Editing a minibinder against a bacterial flavodoxin domain-containing protein

The starting design is a helical minibinder of 92 residues that lies across several loops and helices of its target, a bacterial flavodoxin domain-containing protein. Every structure and outcome here comes from computation, and none rests on a binding experiment.

Target sequence: MSKVSIVYATMTKHSKKLALAIAEELGIEAVNVTEESKPEKVDLLYIVGGIYGGTCNPVLLSFVNKLDKDMVKKVVLVTSSVSESGRCQKQLKTILHEKEIQLLDEITCTGGFLFIKLGHPNKKDIQQVVMKAKSIYVQESVTEL

Starting design: SEEFLEDREDDFIDFILSELVLNGLPSDPVQYVFDNYDSFLSKFYNKYVLPNGNFSDEQKEAILRYLQTPKAKQRVLDVVGRFARLFRKQNQ

The binder's helix 1 sets acidic residues (E6, D7, D10, D11 and D14) against the target's T12, K13, H14 and K17. Further along, binder L17, S18, V21 and L22 meet the target loop carrying Y52 and G53. Helix 4 lays V79, F83, L86, F87 and Q90 over a largely nonpolar target patch around M11, P58 and V59, while helix 2 and the following loop touch target L118. Each variant is compared with its parent, the best design so far.

1. What does Q90A do near the end of the binder's helix 4? Prediction: The variant ranks about level with the parent. Glutamine rests against target L61, whereas alanine touches target P58, which binder F87 no longer contacts. The long polar side chain seems to add little here. The parent stays.

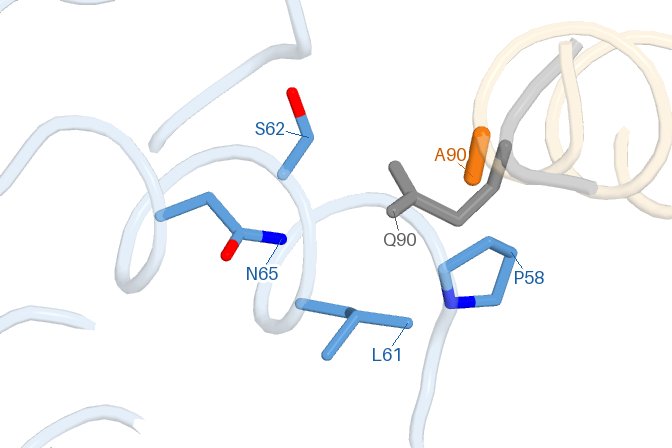
Q90A beside target P58, L61 and S62, with the old side chain gray, the new one orange and target residues blue. Dashes in these pictures mark polar contacts in a single prediction; the discussion ignores those that don't recur across predictions.

2. How do S18D and L22K fare together on helix 1? Prediction: The modelled interface improves. Aspartate keeps serine's hydrogen bond to the target's G53 backbone, and trades contact with target Y52 for contact with V82 and a hydrogen bond to S83. Binder D14 also gains a hydrogen bond to target Y52. Lysine only grazes target G53, where leucine was packed. This variant alone cannot divide the credit, and both edits are carried forward.

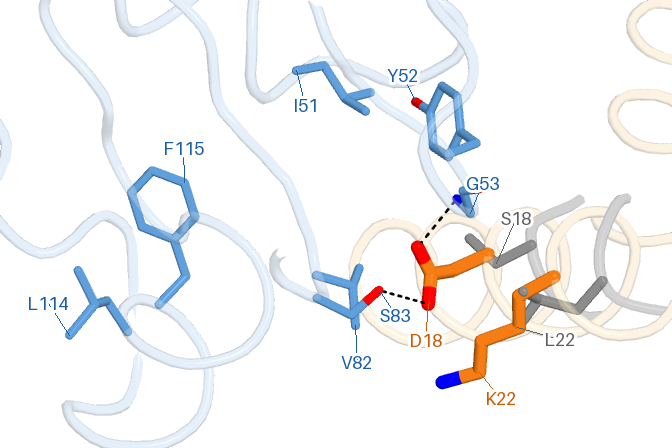
S18D and L22K with target Y52, G53, V82 and S83.

3. What if D18S restores the serine while binder K22 stays? Prediction: This is a poorer predicted binder. Serine still bonds to the target's G53 backbone, but the links to target V82 and S83 disappear, as does the bond from binder D14 to target Y52. This isolates aspartate as useful, probably because its carboxylate bridges two target loops. The parent keeps D18.

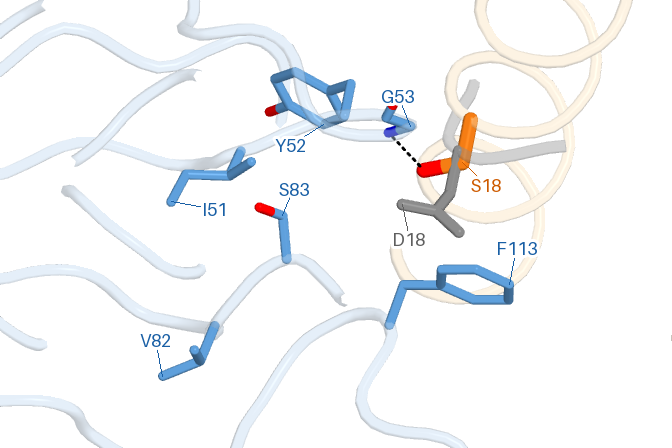
D18S among target Y52, G53, V82, S83 and F113.

4. What comes of pairing D10T on helix 1 with L86H on helix 4? Prediction: The variant ranks far lower. It has no reliable placement on the target, so new contacts cannot be read. In the parent, D10 bonds to the backbone of target K13, and L86 lies against target M11, E35, P58 and V59. Losing the charge, making the leucine site more polar, or both could be responsible. Neither edit is kept.

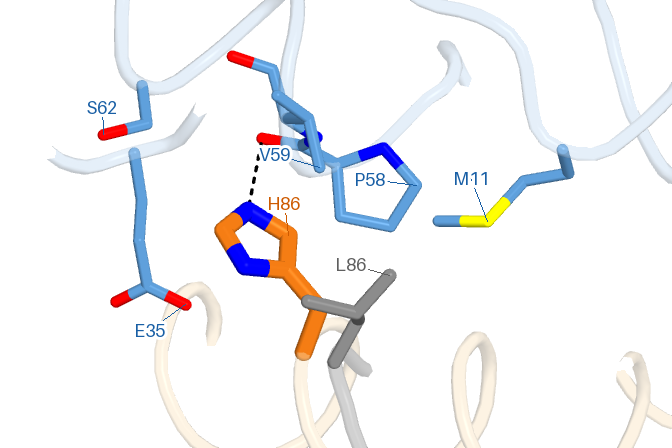
L86H with target M11, E35, P58 and V59.

5. How does V79I on helix 4 compare? Prediction: Modelled binding is essentially unchanged. Valine and isoleucine both sit against target M11, and binder F87 regains contact with target P58. The site appears to accept an extra carbon without rewarding it, so valine stays.

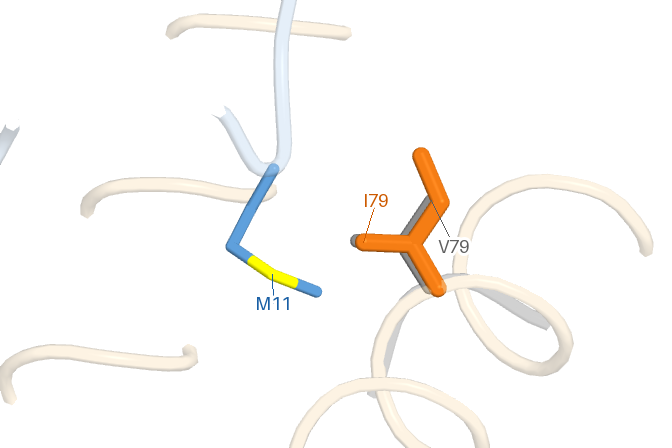
V79I next to target M11.

6. What happens with Y48R on helix 2 plus F83D on helix 4? Prediction: The design is predicted to bind far worse, and no dependable bound arrangement emerges. The parent's Y48 touches target F113, while its F83 nestles among target M11, Y52 and P58. Charged groups probably suit these nonpolar contacts poorly, though the two effects cannot be separated. Both edits are dropped.

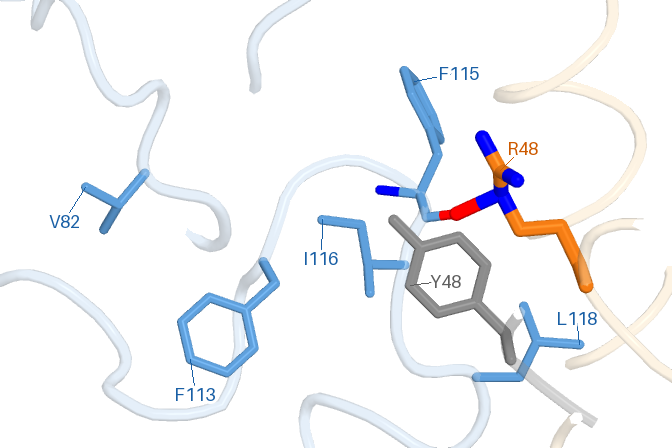
Y48R near target F113, F115, I116 and L118.

7. And Y48F by itself? Prediction: The modelled interface deteriorates. Without its hydroxyl, the ring contacts target I116 instead of F113, and binder D18 loses its hydrogen bond to target S83. The hydroxyl has no evident bond to the target, so its benefit may be indirect. Tyrosine stays.

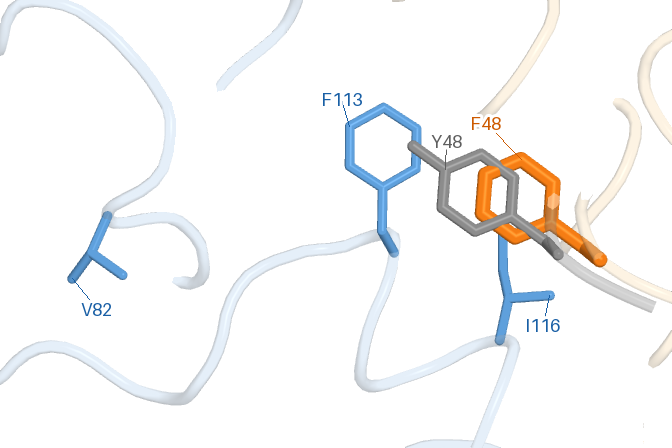
Y48F with target V82, F113 and I116.

8. What is the effect of D10I on helix 1? Prediction: It makes a much poorer predicted binder, whose position on the target is uncertain. An isoleucine side chain cannot reproduce aspartate's hydrogen bond to the backbone of target K13, which suggests that this polar contact helps anchor the helix. The parent is retained.

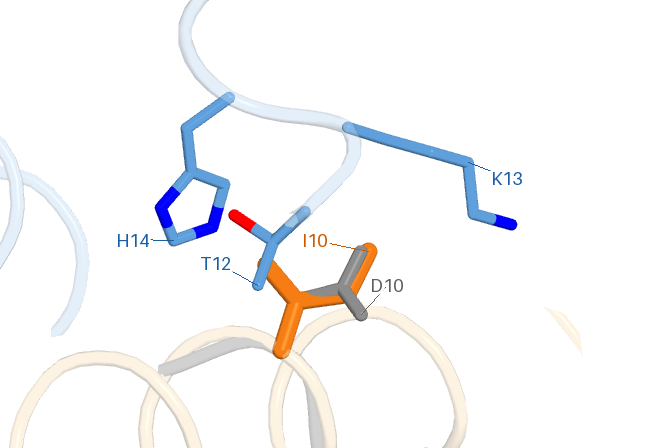
D10I laid onto the parent's pose, beside target T12, K13 and H14.

9. Where does D14E, one turn along helix 1, rank? Prediction: It ranks higher than the parent. Aspartate forms hydrogen bonds with target T12, H14 and Y52. Glutamate keeps the bond to T12 and lies against T12 and H14. The contacts do not readily explain the gain, though the longer side chain may place the same charge more comfortably. D14E is carried forward.

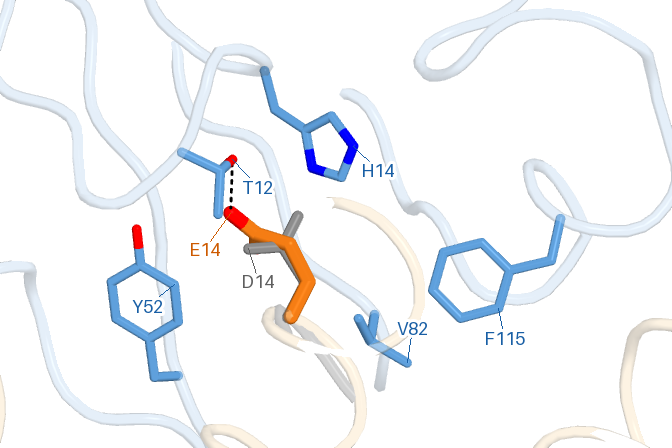
D14E among target T12, H14, Y52 and V82.

10. What does L86I do on helix 4? Prediction: The variant is predicted to bind worse. Both side chains touch target P58 and V59, but isoleucine loses leucine's contact with target E35, and renewed contact between binder F87 and target P58 does not compensate. Branching closer to the backbone may fit this surface less well. Leucine stays.

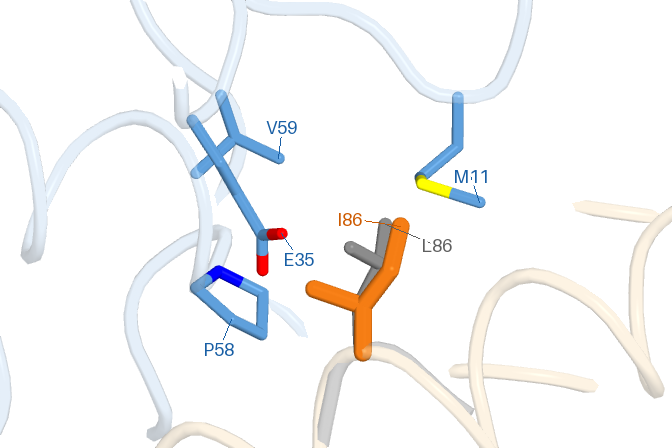
L86I facing target M11, E35, P58 and V59.

11. How does V21M fare, late in helix 1? Prediction: The result is a better predicted binder. Methionine preserves valine's contacts with target Y52 and G53 and extends to T55, while binder Q90 picks up target S62. A longer, flexible nonpolar side chain plausibly covers more of this loop. V21M joins the parent.

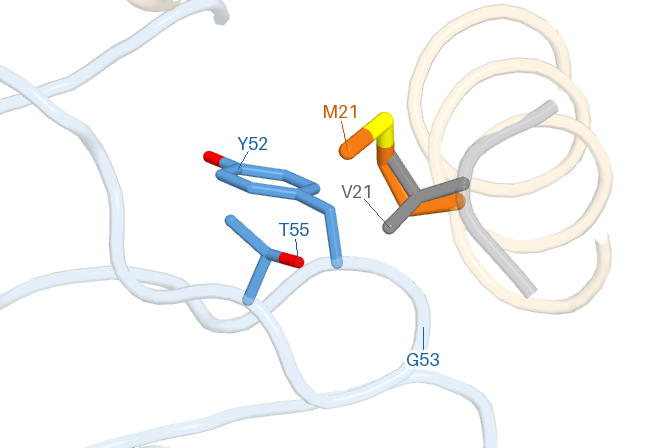
V21M alongside target Y52, G53 and T55.

12. What follows from D10Y on helix 1? Prediction: The design ranks far lower and cannot be placed on the target with confidence. In this parent, D10 touches target T12 and engages target K13 through both a backbone hydrogen bond and a salt bridge. Tyrosine is bulky and neutral, so this result, like D10I, points to a preference for a compact acid. The edit is discarded.

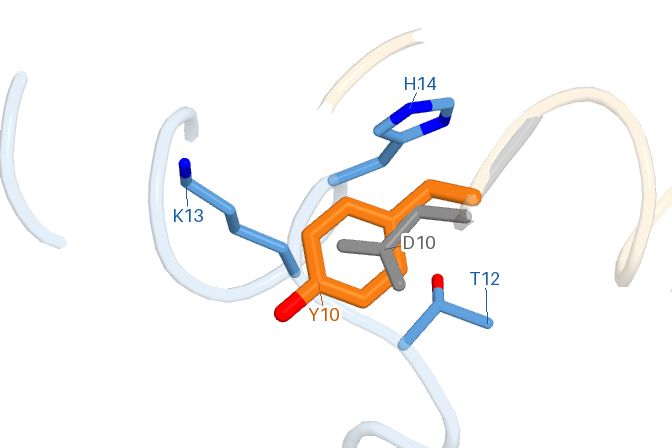
D10Y with target T12, K13 and H14.

13. What about D7E on helix 1 combined with F83V on helix 4? Prediction: The modelled interface deteriorates sharply. Glutamate preserves aspartate's salt bridge to target K17. Valine merely brushes target M11, where phenylalanine met M11, Y52 and P58, and binder D10 loses its salt bridge to target K13. The missing ring is the likelier cause, but neither edit is tested alone. The parent stands.

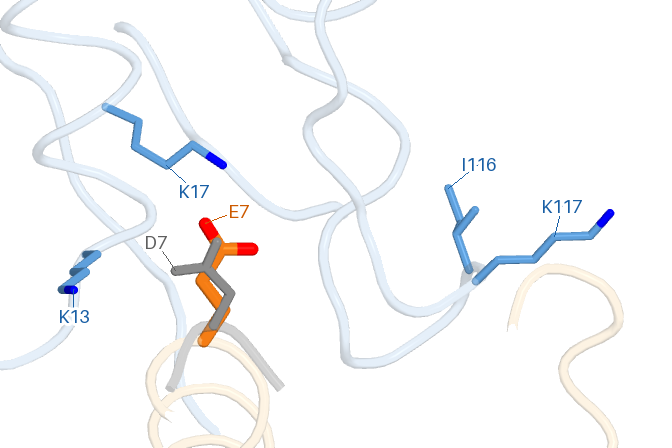
D7E near target K13, K17, I116 and K117.

14. How do E14T on helix 1 and F83L on helix 4 perform together? Prediction: They give a far poorer predicted binder, with no trustworthy bound structure. Threonine lacks the charge and reach that glutamate brings to target T12 and H14, and leucine lacks the flat ring that meets target M11, Y52 and P58. Either loss could matter, and neither edit is adopted.

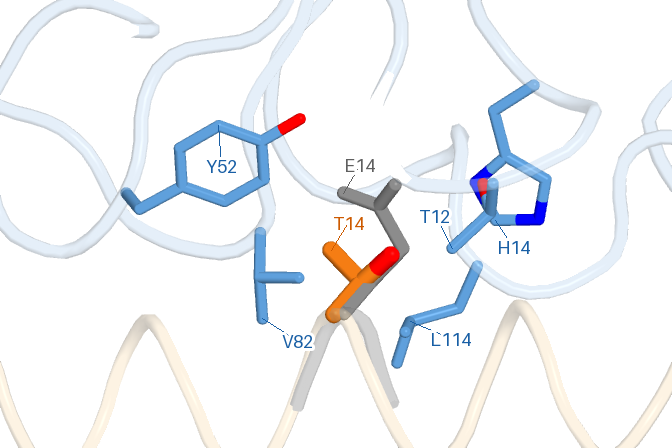
E14T laid onto the parent's pose, with target T12, H14 and Y52.

15. What results from F4W and E14M, both on helix 1? Prediction: This variant ranks much lower. Binder position 4 makes no lasting target contact with either ring. Methionine touches target H14, Y52, V82 and F113 but gives up glutamate's hydrogen bond to target T12. Nonpolar packing may be a poor substitute for that bond, although an indirect effect of tryptophan remains possible. Both edits are left behind.

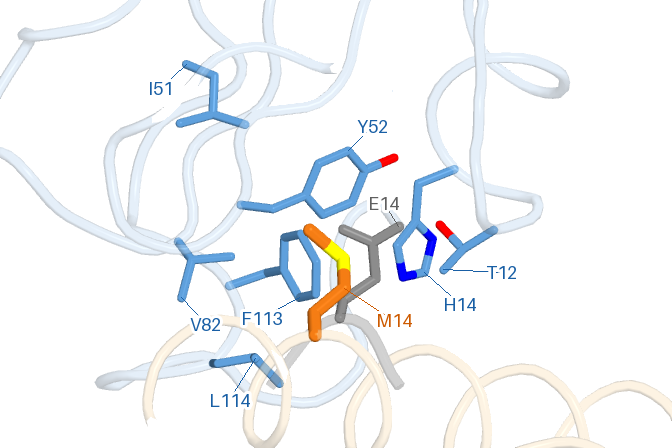
E14M among target T12, H14, Y52, V82 and F113.

16. What does R82N do on helix 4? Prediction: The ranking holds about steady. Asparagine touches target M11 just as arginine does, suggesting that this contact needs neither length nor positive charge. The parent keeps arginine.

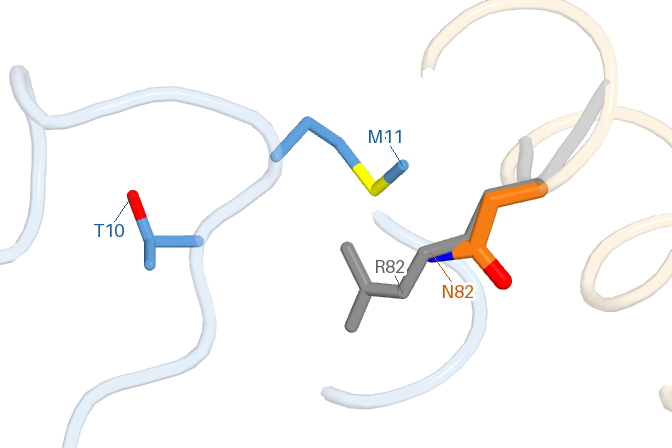
R82N beside target T10 and M11.

17. How does D18I on helix 1 compare? Prediction: It is predicted to bind much worse. Isoleucine rests against target Y52, G53 and F115, but aspartate's hydrogen bonds to target G53 and S83 are gone. Binder M21 also loses contact with target Y52 and G53. Since serine, which kept the G53 bond, cost less in an earlier parent, polar bonding seems to matter here. Aspartate stays.

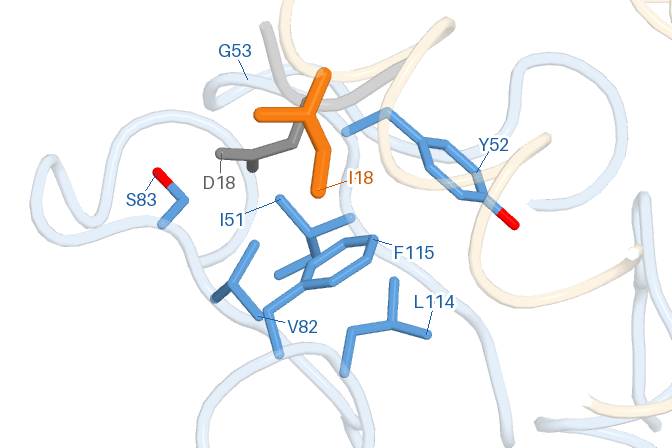
D18I with target Y52, G53, V82, S83 and F115.

The best design overall carries S18D, L22K, D14E and V21M. It ranks far higher than the start, and its interface is predicted with confidence.

Final design: SEEFLEDREDDFIEFILDELMKNGLPSDPVQYVFDNYDSFLSKFYNKYVLPNGNFSDEQKEAILRYLQTPKAKQRVLDVVGRFARLFRKQNQ

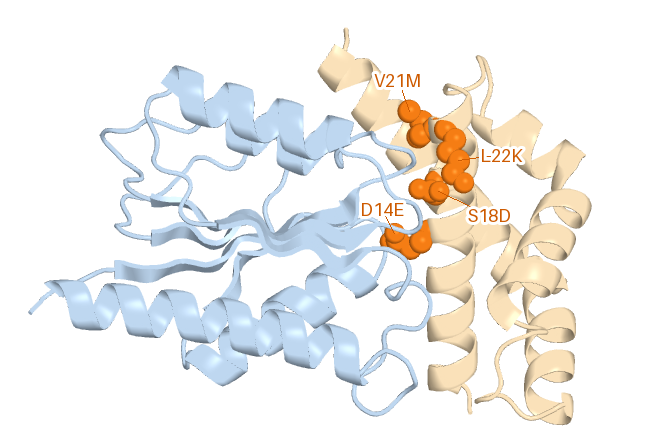
The whole final complex, with the target pale blue, the binder pale orange and side chains that differ from the start as orange spheres.

Against this target, the predictions favor well-placed acids on the binder's helix 1: aspartate at position 10 for target K13, glutamate at 14 for target T12 and H14, and aspartate at 18 to join target G53 and S83. They also prefer methionine to valine at binder position 21, along target Y52, G53 and T55, and tyrosine to phenylalanine at binder position 48.

On helix 4, they favor nonpolar cover for the target patch around M11, P58 and V59, with leucine rather than isoleucine at binder position 86 and probably phenylalanine at 83. Binder positions 79, 82 and 90 tolerate the edits tried. The clearest things to avoid are bulky, uncharged replacements for the binder's D10 and D18. Removing its acid at 14 or its ring at 83 also looks costly, though that evidence comes only from paired edits.